A glutamate on a helix, near a strand and a patch of nonpolar side chains, marked the site on this target, a bacterial methyltransferase domain-containing protein. The binder was a nanobody, numbered here sequentially along its chain. All structures and changes in binding came from computation, and none was measured.

Target: MLYDPWLDRWLPLLTQQYSGELVLDIGCGHGDDLRTLARAGFRVMGFDRSAVAVALARRRVPGARIEHTDFRERFAVGVPSLGVVVASLSLHYYPWEETLALVAKIRSALRPGGLLLCRLNSTTDRHFGAGRGDEIEPNLFLIDGHPKRFFDEESVSALFSKGWKTLSIQQLHTRKYLRQKALWEVVLERSAN

Starting nanobody: QVQLQESGGGLVQAGGSLRLSCAASGSISGLTAMDWDRQAPGKQRELVATITSEGSIKYADSVKGRFTISRDNAKNTVYLQMNSLKPEDTAVYYCNAKVRRTETLVFDYWGQGTQVTVSS

Structure prediction before any mutation:
Amino acid sequence: MLYDPWLDRWLPLLTQQYSGELVLDIGCGHGDDLRTLARAGFRVMGFDRSAVAVALARRRVPGARIEHTDFRERFAVGVPSLGVVVASLSLHYYPWEETLALVAKIRSALRPGGLLLCRLNSTTDRHFGAGRGDEIEPNLFLIDGHPKRFFDEESVSALFSKGWKTLSIQQLHTRKYLRQKALWEVVLERSAN
Amino acid sequence: QVQLQESGGGLVQAGGSLRLSCAASGSISGLTAMDWDRQAPGKQRELVATITSEGSIKYADSVKGRFTISRDNAKNTVYLQMNSLKPEDTAVYYCNAKVRRTETLVFDYWGQGTQVTVSS
Repeated sequence: MLYDPWLDRWLPLLTQQYSGELVLDIGCGHGDDLRTLARAGFRVMGFDRSAVAVALARRRVPGARIEHTDFRERFAVGVPSLGVVVASLSLHYYPWEETLALVAKIRSALRPGGLLLCRLNSTTDRHFGAGRGDEIEPNLFLIDGHPKRFFDEESVSALFSKGWKTLSIQQLHTRKYLRQKALWEVVLERSAN
Repeated sequence: QVQLQESGGGLVQAGGSLRLSCAASGSISGLTAMDWDRQAPGKQRELVATITSEGSIKYADSVKGRFTISRDNAKNTVYLQMNSLKPEDTAVYYCNAKVRRTETLVFDYWGQGTQVTVSS
């Protein structure tokens, strides 16, 4: 997968208003986003369930605290108060109720005024599996043995229905192996209370 | 979903005019604003003009007096009339629609863009 530097557009806001804050990348993969944030001066943490990904990310971002963990379980034991959470294509593996619970935990971990920057699979994605495989609940498909949820306007609205202030919610297309991937880019500020 | 289709771009000589159109379709209830943005090669996208559902209009300083945004509510279409075009107006022009879906969530939808090239 080619690296998509999607956070570059957000760096001016982040460096102006969130400089030096603690950032968590949920599903950090090989650490591309973590490295972007670390180079911009943030204290960075990353969670990933792949031991191989964690090992690579630790080498690429040696100043980051990177944990090999299931972030649902990790949130249960508590995380430090966060200024920023990044979740790029990492919230789509779960049944709906668990997805809602995870977003609630993310919100609780953010300080008031903290930011969530996430990307979600879109139901309009015809090349990367939307509507393919066995549908195990609405918009959640079993693809190559793995659950993968796709989001439409209604599910994005439901997922973030309370406690957020919109900075940006948009559907984007990006290239992946010469084919377009359709995704939602969602940037939200945690409201007070 | 909202789909936006821009049209009206092209090649024009400096001092000339073009009219861009952006037709909105799909689930457009909750529309709060439509914008024209532009992006020249190697530069960041910039707001050119906005029109709100209440009719408020704003322009970038670089286009004031030369560009006019308007809306046809019956056709769900916004227009950008571009007069006195300069080579520095050369860019891909994008339509954006802002749609409120909840009390707190506003979705942005973007068109694919239309090229405007102004030759000297």

That glutamate, Glu153, formed a salt bridge with the binder's Arg101 and a hydrogen bond with its Tyr109, both in the CDR3 loop. In the same loop, Leu105 and Phe107 covered the nonpolar patch, and the backbone of Asp108 paired with that of the target's Ile169.

## Variant 1

Carrying Thr104Trp/Leu105Met, the binder was predicted to bind better than the starting design. Met105 lay against the target's Ser157, Phe160 and Ile169, as leucine had. Trp104 only grazed the target's Thr166, and the backbone hydrogen bonds from binder positions 104 and 106 to that residue disappeared. Further along, Asp108 extended its backbone pairing to the target's Gln171 and settled against Gln170. Flexible methionine may have let the loop seat more closely, although neither mutation was tested alone. Both were kept.

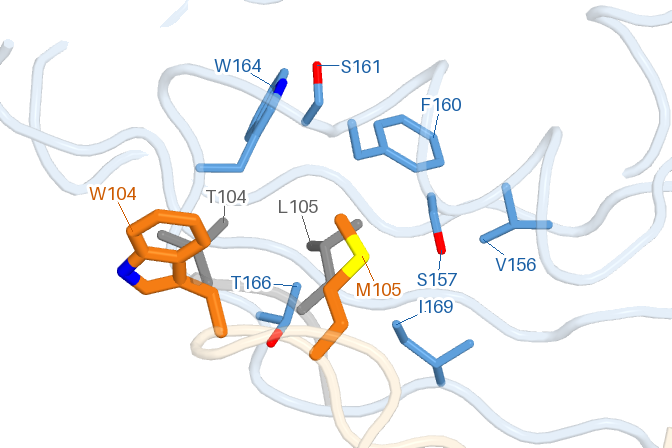
Leu105Met and Thr104Trp near the target's Phe160, Thr166 and Ile169, with old side chains gray, new ones orange and target residues blue. In every panel, a dashed line is a polar contact in that particular model; the text counts only contacts that most of the models share.

## Variant 2

Due to Ser27Met/Arg101Tyr, the modelled interaction was severely undermined, and no reliable pose emerged. Ser27, in CDR1, had scarcely reached the target's Glu153, whereas Arg101 had paired charges with it. Neutral tyrosine could not replace that salt bridge, and either larger, less polar newcomer to the area around the carboxylate may also have fitted poorly.

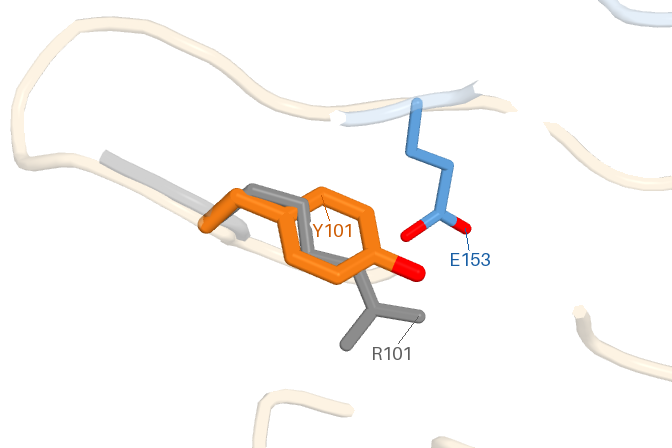
Arg101Tyr beside the target's Glu153, overlaid on the earlier pose.

## Variant 3

Variant Met105Lys/Tyr109Asp behaved in the model as a badly compromised binder, with no dependable placement. Lysine brought a charge to where methionine had met the target's Phe160 and Ile169. Aspartate removed a ring that had rested on the target's Gln171 and Trp184, and replaced a hydrogen-bond donor to Glu153 with a like charge. Either could have been costly.

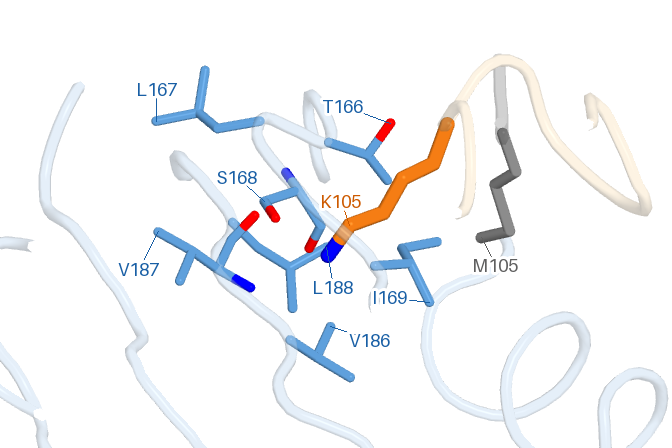
Met105Lys near the target's Thr166 and Ile169, overlaid on the earlier pose.

## Variant 4

Carrying Arg101His/Met105Thr/Phe107Leu/Asp108Leu, the binder was expected to bind far worse than the best design so far. It adopted a different pose, in which His101 had left the target's Glu153 and merely brushed Arg9. Thr105 and Leu107 moved to the target's Leu172, while Leu108 lay along Gln171 to His173. The smaller side chains at 105 and 107 may have been unable to hold the original patch, particularly without the salt bridge.

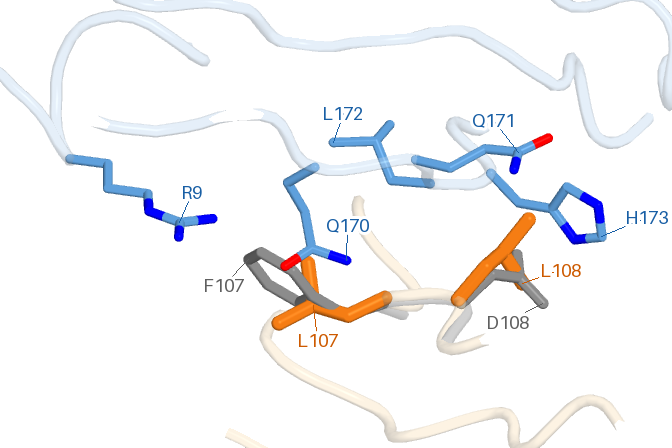
Asp108Leu and Phe107Leu by the target's Gln170 to His173, with the old binder overlaid on the new pose.

## Variant 5

Due to Arg101Lys/Trp104Ser/Met105Leu/Asp108Val, the predicted interaction was undermined. Lys101 kept the salt bridge to the target's Glu153 but lacked arginine's packing against it. Leu105 touched the same residues as methionine, and the backbones of Ser104 and Val106 again bonded to the target's Thr166. Val108 still paired with Ile169 but lost Gln170 and Gln171, and the binder's Gln1 and Tyr109 also let go of Gln171. Contact with Thr166 apparently did not compensate for a looser hold further along the strand.

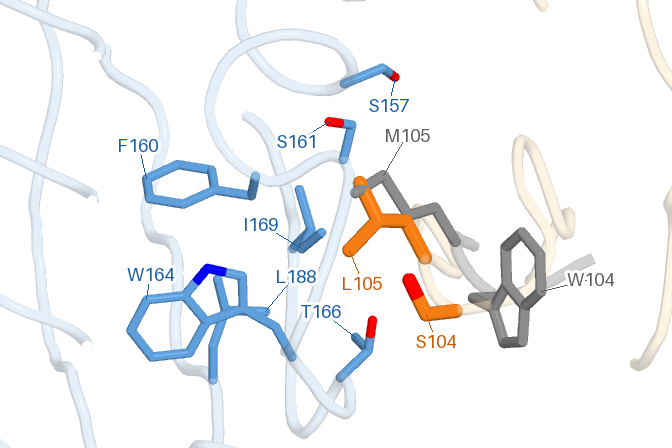
Met105Leu and Trp104Ser near the target's Phe160, Thr166 and Ile169.

## Variant 6

Variant Arg101Gln/Phe107Lys was modelled as a much weaker binder and found no convincing pose. Phe107 had sat among the target's Glu153, Val156, Ile169 and Trp184. Lysine offered a charge complementary to the glutamate, but probably suited the nonpolar neighbors poorly. Glutamine at 101 also gave up the existing salt bridge.

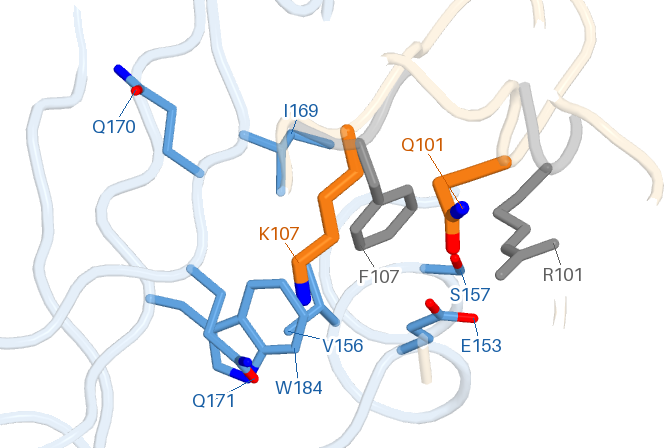
Phe107Lys and Arg101Gln near the target's Glu153, Val156 and Trp184, overlaid on the earlier pose.

## Variant 7

Carrying Val106Ala/Phe107Leu/Asp108Gln/Tyr109Leu, the binder was predicted to bind far worse, and could not be placed with confidence. Val106 had made little contact, and Asp108 had bonded through its backbone, so suspicion fell on the aromatic positions. Leucine preserved nonpolar character, but supplied neither broad rings against the target's Trp184 nor a hydroxyl for Glu153.

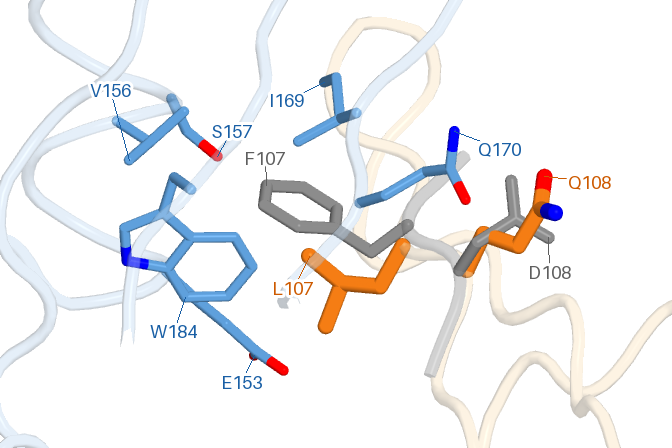
Phe107Leu and Asp108Gln near the target's Ile169, Gln170 and Trp184, overlaid on the earlier pose.

## Variant 8

Due to Ser27Phe/Phe107Arg/Asp108Glu/Tyr109Phe, the computed interaction was greatly weakened, leaving the pose uncertain. Arginine put a charge where the phenyl ring had met the target's Val156 and Ile169. Phe109 retained a ring but could not hydrogen-bond to Glu153, and Phe27 added bulk nearby. Glu108 simply lengthened an acidic side chain. Their separate effects could not be distinguished.

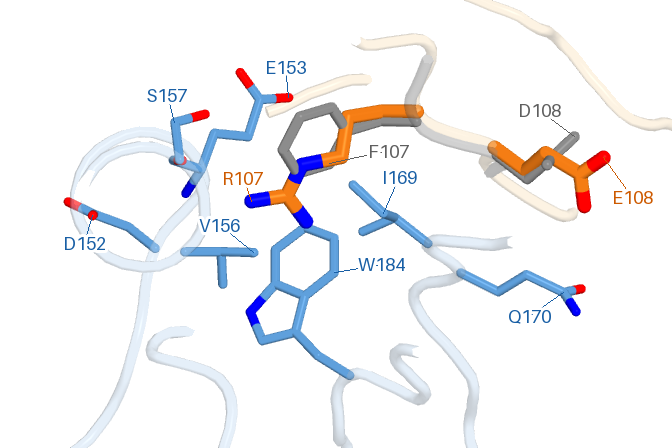
Phe107Arg and Asp108Glu near the target's Glu153, Ile169 and Gln170, overlaid on the earlier pose.

## Variant 9

Variant Arg101Asn/Phe107Glu/Asp108Phe/Tyr109Asn behaved as a severely compromised binder in the prediction, without a credible pose. The arginine and tyrosine that had held the target's Glu153 were gone, and Glu107 would have faced it with the same charge. A ring at 108 was unlikely to replace the one at 107, since neighboring side chains in an extended strand point opposite ways.

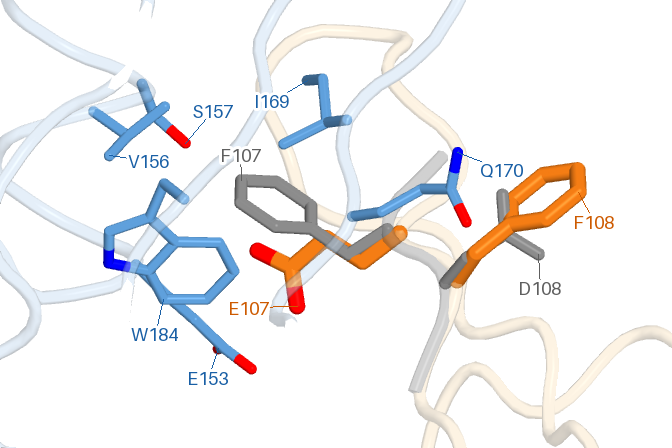
Phe107Glu and Asp108Phe near the target's Glu153, Ile169 and Gln170, overlaid on the earlier pose.

## Variant 10

Carrying Ile28Leu/Glu54Asp/Ile57Thr/Asp108Asn, the binder was predicted to bind better than the best design so far. Positions 28, in CDR1, and 54 and 57, in CDR2, had no lasting contact with the target before or after. Asn108 kept aspartate's backbone pairing and its contact with the target's Gln170. The binder's Gln1 shifted from the target's Thr124 and Gln171 to Asp152 and Glu153, bonding to the latter's backbone. That shift or the loss of charge at 108 may have helped, but the contacts did not single out a cause. All four mutations were carried forward.

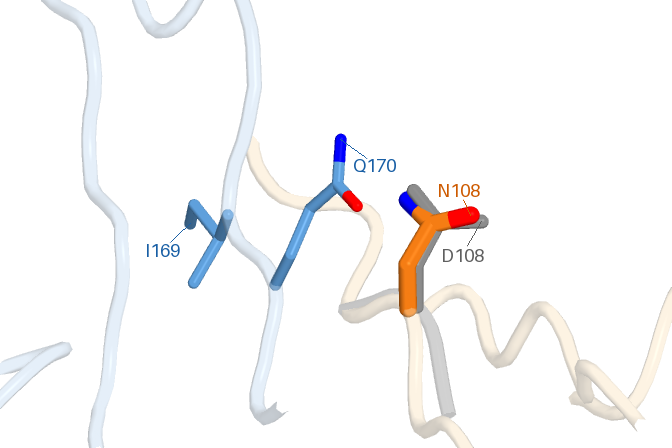
Asp108Asn beside the target's Ile169 and Gln170.

## Variant 11

Due to Trp104Tyr/Phe107Asp/Asn108Tyr/Tyr109His, the modelled interaction was heavily undermined, and no trustworthy pose remained. Positions 104 and 108 had bonded through their backbones, which tyrosine could in principle still do. More likely trouble came from Asp107, a short acid between the target's Glu153 and nonpolar residues, and from His109, which lacked tyrosine's reach toward that glutamate.

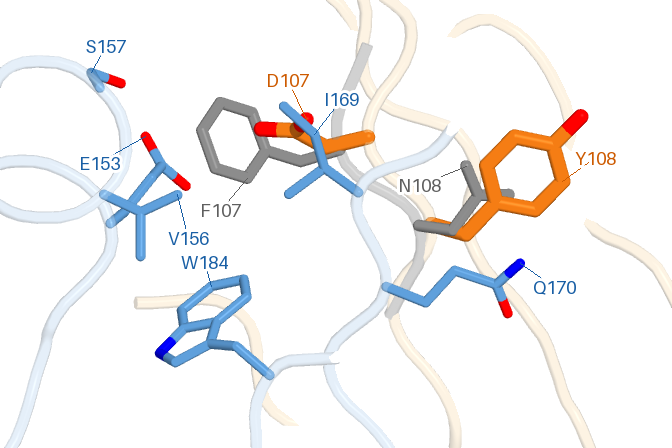
Asn108Tyr and Phe107Asp near the target's Glu153, Ile169 and Gln170, overlaid on the earlier pose.

## Variant 12

Variant Trp104Arg/Asn108Ser behaved as an improved binder in the model. Arg104 made the backbone hydrogen bond to the target's Thr166 that tryptophan had shown in the best design so far. Ser108 preserved the pairing with Ile169 and Gln171 and the contact with Gln170. The unchanged contacts left the gain unexplained, though arginine may have suited a largely exposed position better than a big ring. Both mutations were kept.

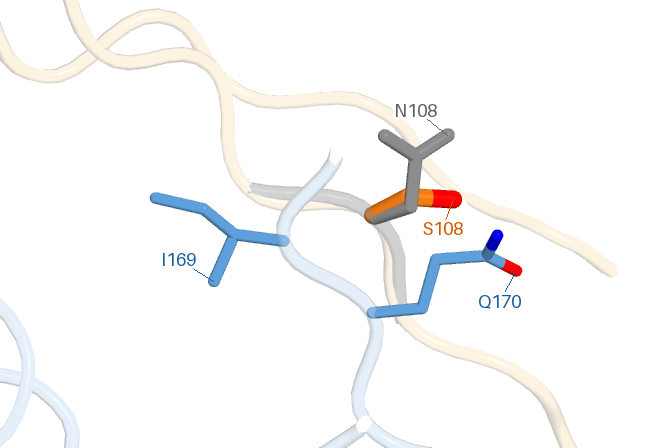
Asn108Ser beside the target's Ile169 and Gln170.

## Variant 13

Carrying Arg101Tyr/Met105Asp, the binder was expected to bind far worse and had no well-defined pose. Met105 had been lying against the target's Ser157, Phe160, Thr166 and Ile169. Aspartate was shorter and would have had to shed water to occupy this partly nonpolar surface, while Tyr101 again removed the salt bridge to Glu153.

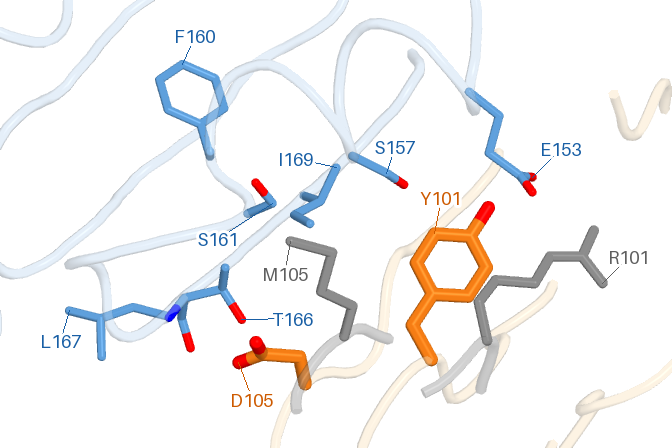
Met105Asp and Arg101Tyr near the target's Glu153, Phe160 and Ile169, overlaid on the earlier pose.

## Variant 14

Due to Arg101Gly/Ser108Asn, the predicted interaction was weakened. Gly101 made no persistent contact, the binder's Gln1 left the target's Glu153, and Arg104 lost its bond to Thr166. Asn108 kept the strand pairing and added a hydrogen bond to the backbone of Ile169, while the binder's Glu103 and Tyr109 gained packing on Ser161 and Glu153, respectively. Since asparagine had served well earlier, the missing arginine was the likelier cause. The pose survived, however, suggesting that the earlier collapses involved more than a lost salt bridge.

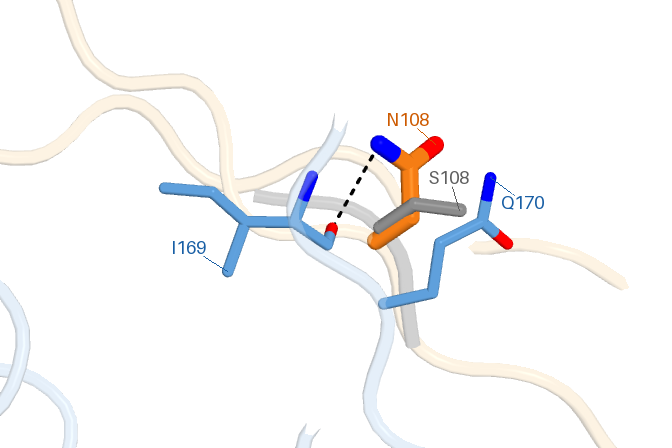
Ser108Asn beside the target's Ile169 and Gln170.

## Variant 15

Variant Asp54Glu/Thr57Ile/Arg104Thr/Met105Leu was computed to be a much poorer binder. All four mutations restored starting residues. Positions 54 and 57 still had no stable target contact, and Thr104 kept the backbone bond to the target's Thr166. Leu105 lacked methionine's packing on Thr166, and the binder's Gln1 lost Asp152 and Glu153, although Phe107 gained Ser157. These modest changes did not fully explain so large a decline.

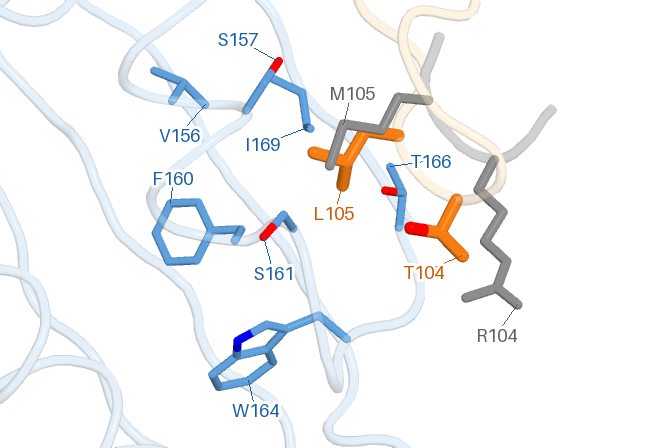
Met105Leu and Arg104Thr near the target's Phe160, Thr166 and Ile169.

## What the predictions favored

The best design was variant 12, which differed from the start by Ile28Leu/Glu54Asp/Ile57Thr/Thr104Arg/Leu105Met/Asp108Ser. It was predicted to bind far better than the start, with a confidently modelled interface.

Final nanobody: QVQLQESGGGLVQAGGSLRLSCAASGSLSGLTAMDWDRQAPGKQRELVATITSDGSTKYADSVKGRFTISRDNAKNTVYLQMNSLKPEDTAVYYCNAKVRRTERMVFSYWGQGTQVTVSS

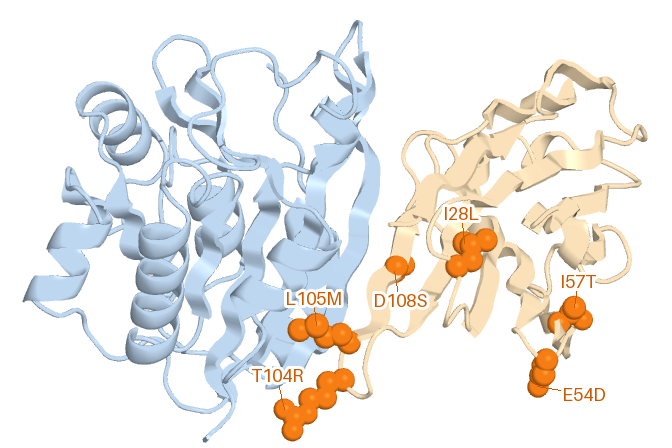
The final complex, with the target pale blue, the binder pale orange and side chains that differ from the start as orange spheres.

The predictions favored a CDR3 that paired with the target's strand while reaching across to its helix. The target's Glu153 was best served by arginine at binder position 101 and tyrosine at 109. The patch formed by Val156, Phe160, Ile169 and Trp184 suited phenylalanine at binder position 107 and a flexible nonpolar side chain, preferably methionine, at 105. Positions 104 and 108 bonded through their backbones, and the best design had arginine at the first and a small, neutral polar residue at the second. The framework extended the interface, with Gln1 near the target's Glu153 and Trp110 and Gln112 along the strand as far as His173.

Although no mutation was tested alone, the predictions consistently disfavored variants with a charge at 105 or 107, a replacement for either Phe107 or Tyr109, or anything but arginine at 101.